User: Which surface of this bacterial PBP domain-containing protein does my minibinder cover?

Target: MTRLRIGAFILVSAAAVAQAASADAWVVIVHPKSTFSHLERKFVADVFFRRTTQWPDDTPIRPVDASPDSAVRARFSQDILARSVASMRSYWQQRIFSGQGVPPPELRDDVAVVDYVVSHPGAIGYVSRATSLNGAKAVDVD

Starting binder: SSKEKMLEIMKKIAKMPEESIKEQIKNGGNGDLSDEDVEVLFTFFGFVLARREYDKDNIKLAIIETYNEIKKAAEEGKLEELLEKLLKQ

A model of the two together, with the target as the first chain:
């Protein structure tokens, strides 16, 4: 084995790490028994705006949000909702005080989100890509 | 801690006039409360209501009833008891 082949292996490894830190820094997760393996971005957005409250099989959706000051919350809100976390607070302020809806519960960290999703049928949340899913089902989001 | 912050928020809410809470709800956020007070109110009710899976037809009633419980608990020195009750539901 020449020393050039070792150098190429190291470069490939560095590139793989950089790609894992790309724009999809979050993973959407659902309950382990969910039959939904692929969701459209618009459907996920509608869930977290609470415009859509039922799965296609007419069961209730139980969305949960990451902590408002977390990096995963900011990335998800920008990537999926096309809004800052501050803008989403304004959206929910108006809906609560007009009696039109309540926000998803905000959980303290990725472990809490995984635990909630695993224990509640119909649950959907999002976590940092590096998070151990402990049986939660990752969903492809288009 | 989060609990200590929530208890301080509840103390602030207990000092708000009931009519100001009602006006806030009636006008969808266009009332006589300052922006700071609206943020305090939203922080508490967003946190509590989201955990209880309220029916949307009852959100405004839940806000008023919880506000009245907060006022009574503040007068009796039982805000921590009330917070624990609200989170257990």
């Amino acid at each position: 084995m020449t020393r050039l082949r070792i150098g190429a292996f190291i470069l490939v490894s560095a590139a793989a790490v950089a790609q894992a830190a790309s724009a999809d820094a979050w993973v959407v997760i659902v309950h382990p028994k969910s039959t939904f393996s692929h969701l459209e971005r618009k459907f996920v957005a509608d869930v977290f705006f609470r415009r859509t409250t039922q799965w296609p099989d007419d069961t209730p959706i139980r969305p949960v949000d990451a902590s408002p000051d977390s990096a995963v919350r900011a990335r998800f809100s920008q990537d999926i909702l096309a809004r800052s976390v501050a803008s989403m607070r304004s959206y929910w302020q108006q809906r609560i005080f007009s009696g039109q809806g309540v926000p998803p519960p905000e959980l303290r960290d990725d472990v809490a989100v995984v635990d909630y999703v695993v224990s509640h049928p119909g649950a959907i949340g999002y976590v940092s890509r590096a998070t151990s899913l402990n049986g939660a089902k990752a969903v492809d989001v288009d | 801690s989060s609990k200590e912050k929530m208890l301080e928020i509840m103390k602030k809410i207990a000092k708000m006039p009931e009519e100001s809470i009602k006006e806030q709800i009636k006008n969808g956020g266009n009332g006589d409360l300052s922006d700071e007070d609206v943020e305090v109110l939203f922080t508490f009710f967003g946190f509590v209501l989201a955990r209880r899976e309220y029916d949307k037809d009852n959100i405004k009633l839940a806000i008023i009833e919880t506000y009245n419980e907060i006022k009574k608990a503040a007068e009796e020195g039982k805000l921590e008891e009330l917070l624990e009750k609200l989170l257990k539901q």

Reply: It covers a helical stretch of the target bearing R89, W92, Q93, I96 and F97, and the following loop from G99 to P105. Much of this surface is nonpolar. The binder meets it mainly with helix 3, assisted by helices 2 and 4. All structures and binding changes here are computed, not measured.

User: Take the best design so far as the baseline. Binder loop residue E53 grazes target R62 and Y116. Might E53G be expected to bind more poorly?

Reply: Yes, much poorer binding is expected, and no reliable pose emerges. Glycine removes a negative charge near target R62 and makes the loop more flexible, either of which could matter.

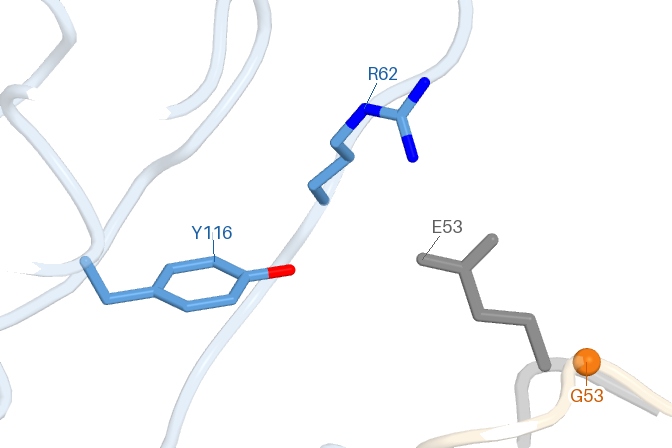
E53G near target R62 and Y116, with the old side chain gray, the new residue orange and target residues blue. Here and below, any dashes link polar atoms that lie close in one sampled model; the text counts only contacts that most of the models share.

User: Binder I25 brushes target F97, A50 rests on target P103 and P105, and K60 lies against target S98 and G99. Should I25Y, A50F and K60H together bind better or worse?

Reply: Far worse, by prediction, with no clear placement. Phenylalanine may be too bulky beside the prolines, though the other substitutions could also be responsible.

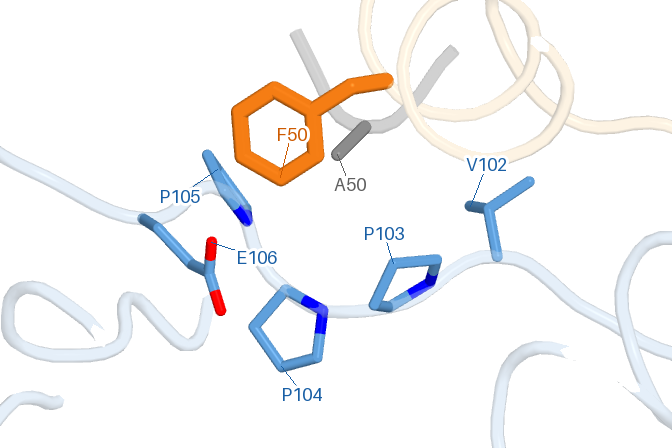
A50F, overlaid on the baseline pose, beside target P103, P104 and P105.

User: Where does a design with G31S, F42Y and A50S stand? Binder loop residue G31 has no steady contact. On helix 3, F42 nestles among target R89, W92, Q93, I96 and F97, while A50 meets target P103 and P105.

Reply: Far ahead in predicted binding, so it becomes the baseline. Y42 and S50 keep the same partners, and S31 still has none. The added hydroxyls may suit partly exposed parts of the interface, but the contacts neither explain the gain nor single out a substitution.

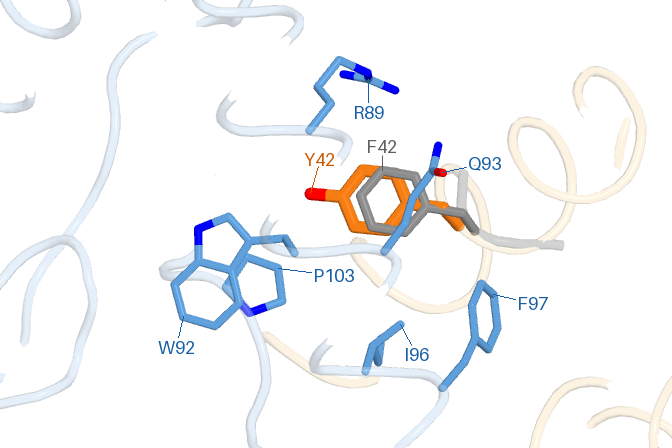
F42Y among target R89, W92, Q93, I96 and F97.

User: Binder Y42 occupies that helical patch, while S2 and E75 lack steady contacts. S2E, Y42A and E75K together would impair recognition. True?

Reply: Not true; modelled recognition stays about steady, and the baseline stays too. A42 reaches only target Q93 and F97, and binder E39 and T43 lose their hydrogen bonds to the target. However, binder R51 gains one to the backbone of target E106, and E2 grazes target R108, which might compensate.

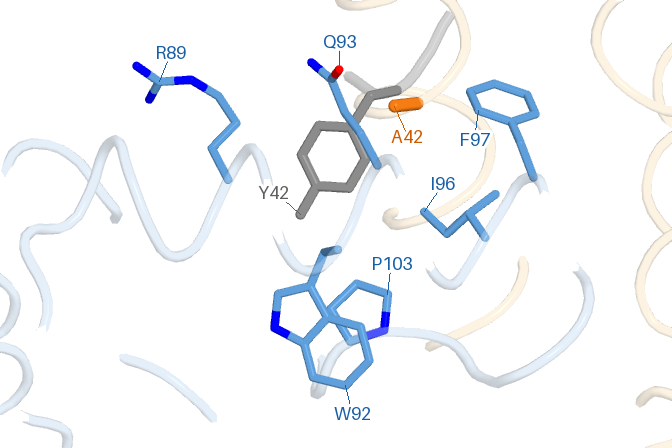
Y42A facing target W92, Q93 and F97.

User: Binder Q24 and L41 lean on target F97, and E39 forms a salt bridge with target R89 and a hydrogen bond with Q93. Might Q24S, E39L and L41I weaken binding?

Reply: Yes, a large drop is expected, with the pose uncertain. Leucine cannot make the polar bonds of E39, and the other substitutions may loosen the fit around target F97.

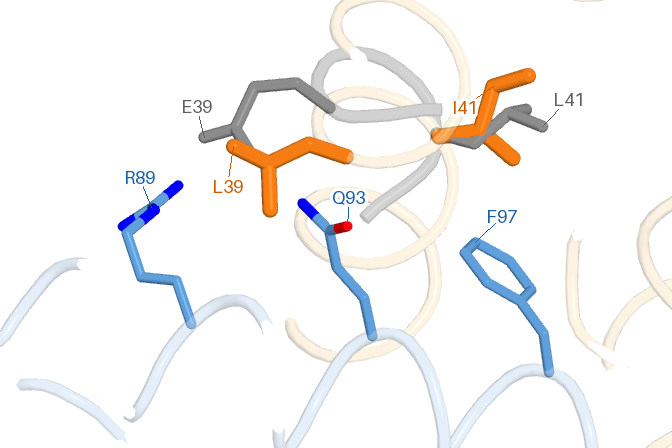
E39L and L41I, overlaid on the baseline pose, near target R89, Q93 and F97.

User: I'm deciding whether to order Q24L alone, changing the helix 2 glutamine that touches target F97. Better or worse?

Reply: Better; predicted binding improves, and Q24L joins the baseline. L24 still lies against target F97, and a nonpolar side chain probably suits that ring better than an amide does.

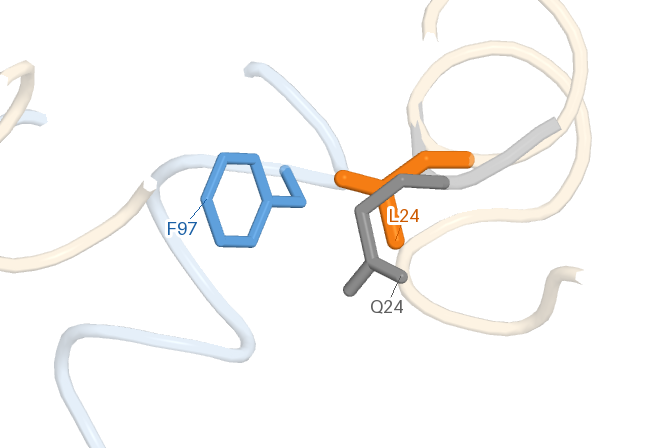
Q24L beside target F97.

User: Binder F45, on helix 3, only skims target I96. Where does F45Y stand against the baseline?

Reply: Far behind in the predictions, without a dependable pose. The only addition is a hydroxyl, which may crowd its neighbors or become buried without a hydrogen-bond partner.

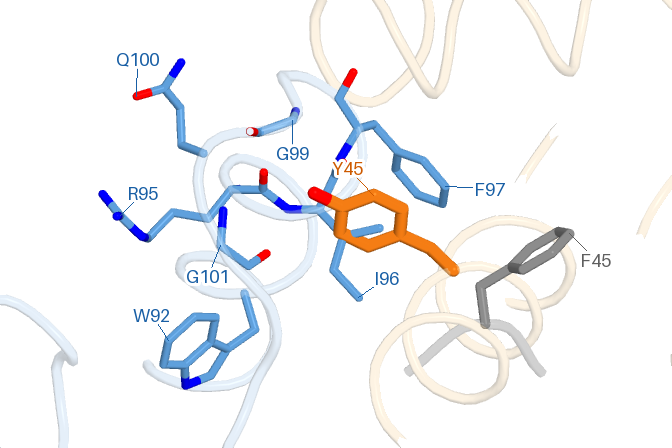
F45Y, overlaid on the baseline pose, near target R95, I96 and F97.

User: Binder G29 grazes target F97, L41 presses on it, and E39 now only brushes target R89 and Q93. G29N, E39Q and L41M would impair recognition. True?

Reply: True, computed recognition falls sharply, and the placement is unresolved. The binder loop may need glycine's flexibility, or the lost charge or leucine's shape may matter. This design cannot separate them.

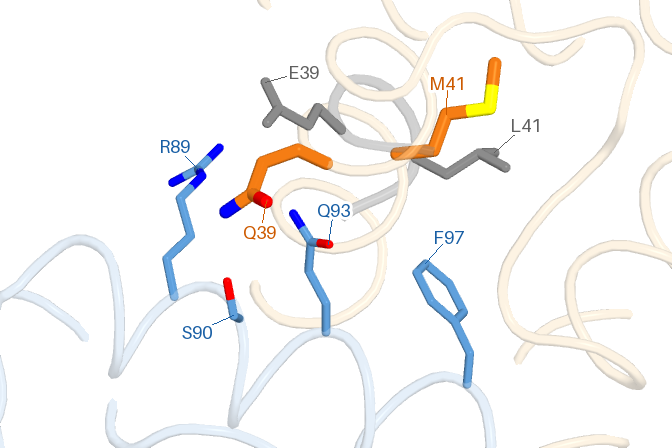
E39Q and L41M, overlaid on the baseline pose, near target R89, Q93 and F97.

User: Binder V38, on helix 3, sits against target F97. Might V38I bind more poorly?

Reply: No; predicted binding is similar, and valine stays. I38 lightly touches target Q93 and F97, so the extra carbon seems to be tolerated without adding useful packing.

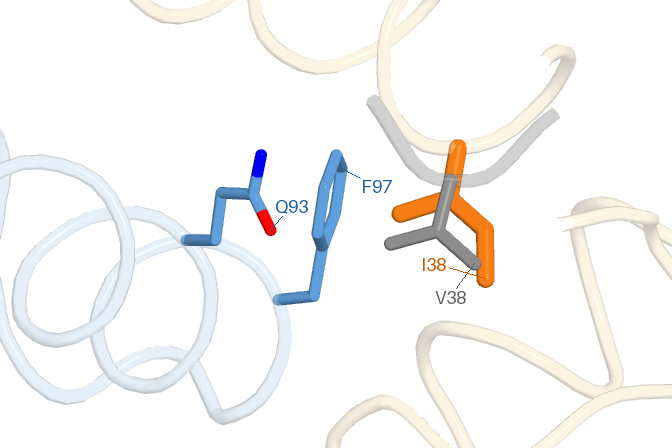
V38I beside target Q93 and F97.

User: Binder G29 and L41 border target F97. K56, on helix 4, touches target Q100 and lies near the similarly charged R95. Is a design with G29L, L41D and K56S better or worse?

Reply: Much worse in predicted binding, with no trustworthy pose. Serine removes a possible repulsion, but any benefit is probably outweighed by aspartate's charge in a nonpolar site or by the loss of the loop glycine.

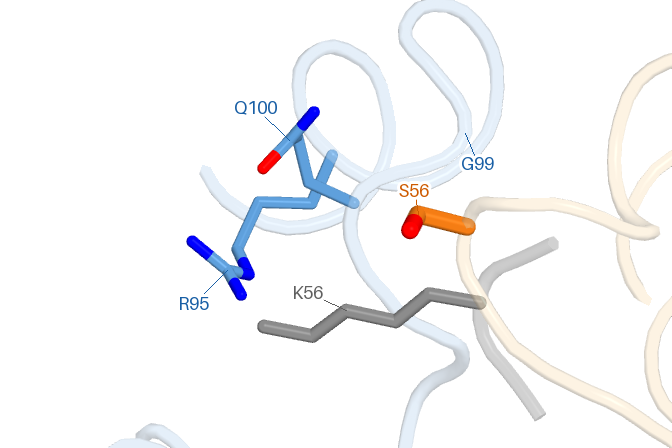
K56S, overlaid on the baseline pose, near target R95, G99 and Q100.

User: Binder L41 and I63 both contact target F97, and T43 hydrogen-bonds to target R89. Where do L41W, T43E and I63T leave the design?

Reply: Far behind the baseline, as modelled, and without a settled pose. Glutamate could in principle pair with target R89, but tryptophan may overfill the space around F97 while threonine offers it less nonpolar surface.

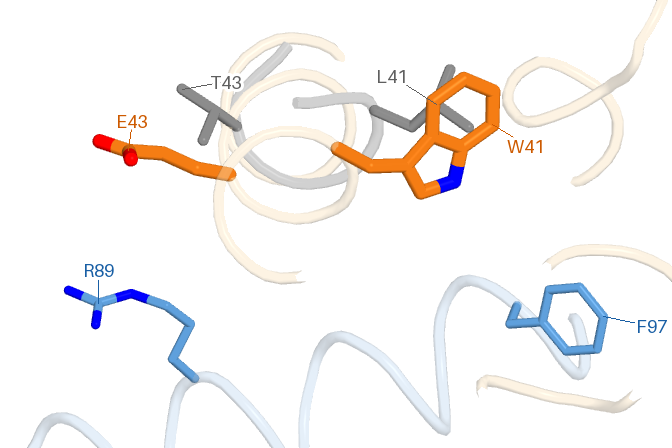
L41W and T43E near target R89 and F97.

User: Binder G29 brushes target F97, G46 skims target I96 and P103, and I59 rests on target G99, G101 and V102. G29A, G46P and I59Q would impair recognition. True?

Reply: True, a severe loss is predicted, and no convincing complex forms in the model. Proline probably distorts helix 3, and glutamine may fit the target loop less well than isoleucine does.

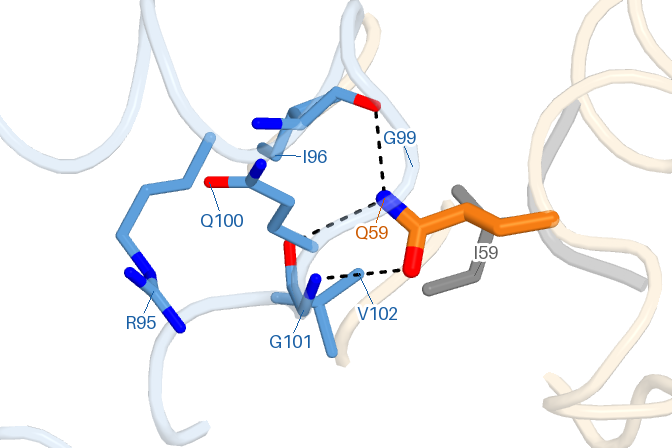
I59Q beside target G99, G101 and V102.

User: Binder L24 meets target F97, Y42 spans the helical patch, and E53 now forms a salt bridge with target R62. Might L24F, Y42A and E53Y weaken binding?

Reply: Yes, much weaker binding is expected. Binder F24 still meets target F97 and F45 joins it, but V38 loses that contact and S50 loses target P103. A42 reaches only target Q93, and Y53 grazes target V102. Since Y42A is tolerated in another combination, the lost salt bridge or the larger F24 may contribute.

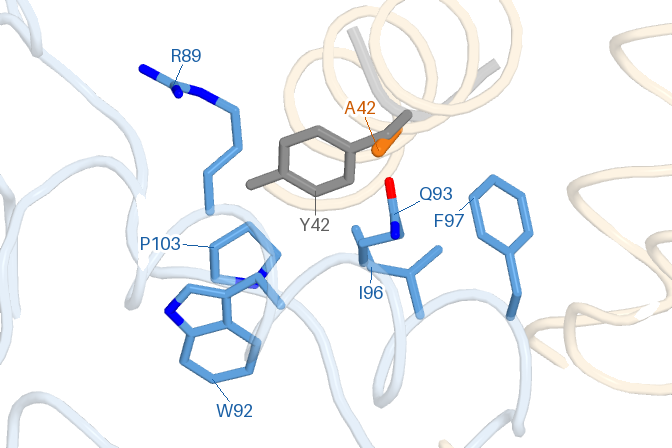
Y42A near target R89, W92, Q93 and F97.

User: Those same binder positions, facing target F97, the helical patch and R62, could take L24F, Y42L and E53D. Better or worse?

Reply: Worse; computed binding drops steeply, leaving the pose in doubt. Aspartate keeps the charge but may fall short of target R62. L24F appears in both designs, so it also remains a suspect.

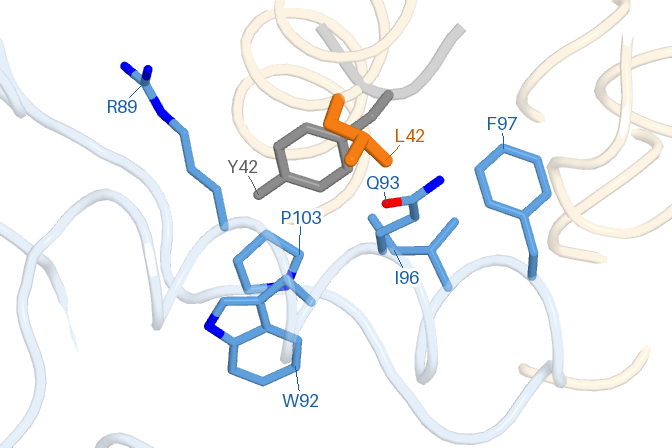
Y42L among target W92, Q93, I96 and F97.

User: Binder L24 and L41 flank target F97, and L49 covers target V102. Where does a design with L24E, L41E and L49F stand?

Reply: Far behind in predicted binding, with no credible placement. Burying carboxylates against target F97 is probably costly, and the effect of L49F cannot be told apart.

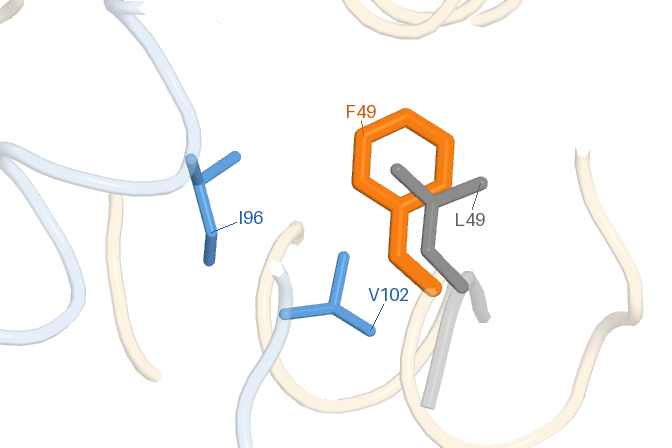
L49F near target I96 and V102.

User: Binder K15, on helix 1, has no steady contact, Y42 covers the helical patch, and S50 meets target P103 and P105. K15E, Y42F and S50A would impair recognition. True?

Reply: True, recognition is predicted to decline. F42 keeps the same partners, A50 retains only target P105, and E15 makes no steady contact. This suggests that at least one hydroxyl helps, although the charge reversal could also play a part.

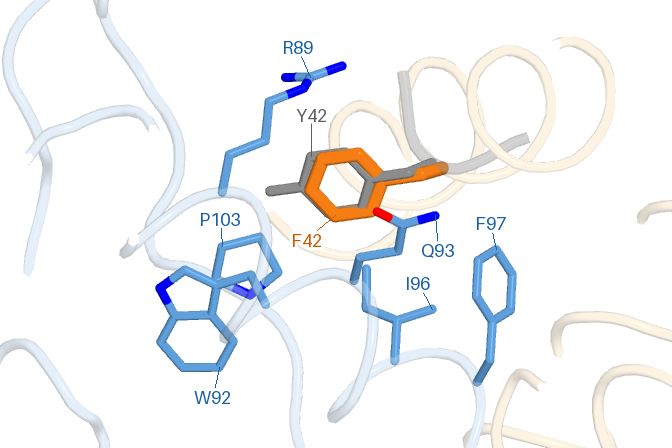
Y42F among target R89, W92, Q93, I96 and F97.

User: Which design is best overall?

Reply: The one carrying Q24L, G31S, F42Y and A50S. It is predicted to bind far better than the start, with a confidently modelled interface.

Its sequence: SSKEKMLEIMKKIAKMPEESIKELIKNGGNSDLSDEDVEVLYTFFGFVLSRREYDKDNIKLAIIETYNEIKKAAEEGKLEELLEKLLKQ

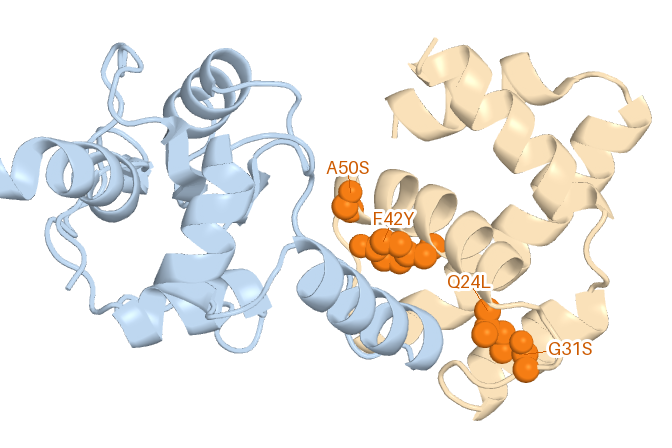
The whole final complex, with the target pale blue, the binder pale orange and side chains that differ from the start as orange spheres.

User: What does this target want from a binder?

Reply: The predictions favor an aliphatic cradle for target F97, built from binder L24, V38, L41 and I63. Leucine at 24 is the only gain isolated to one substitution, and position 38 accepts valine or isoleucine. Binder L49, I59 and K60 cover the target loop. Y42 across the target helix and a small S50 beside the prolines are favored in combination, though alanine at 42 is tolerated in one setting. The polar links are binder T43 to target R89 and binder E53 to target R62.

The predictions argue directly against glycine at binder position 53 and tyrosine at 45. Less certainly, because the evidence comes from combined substitutions, they disfavor charge or extra aromatic bulk around target F97, losing E39 or G29, a large residue at 50 and proline within helix 3.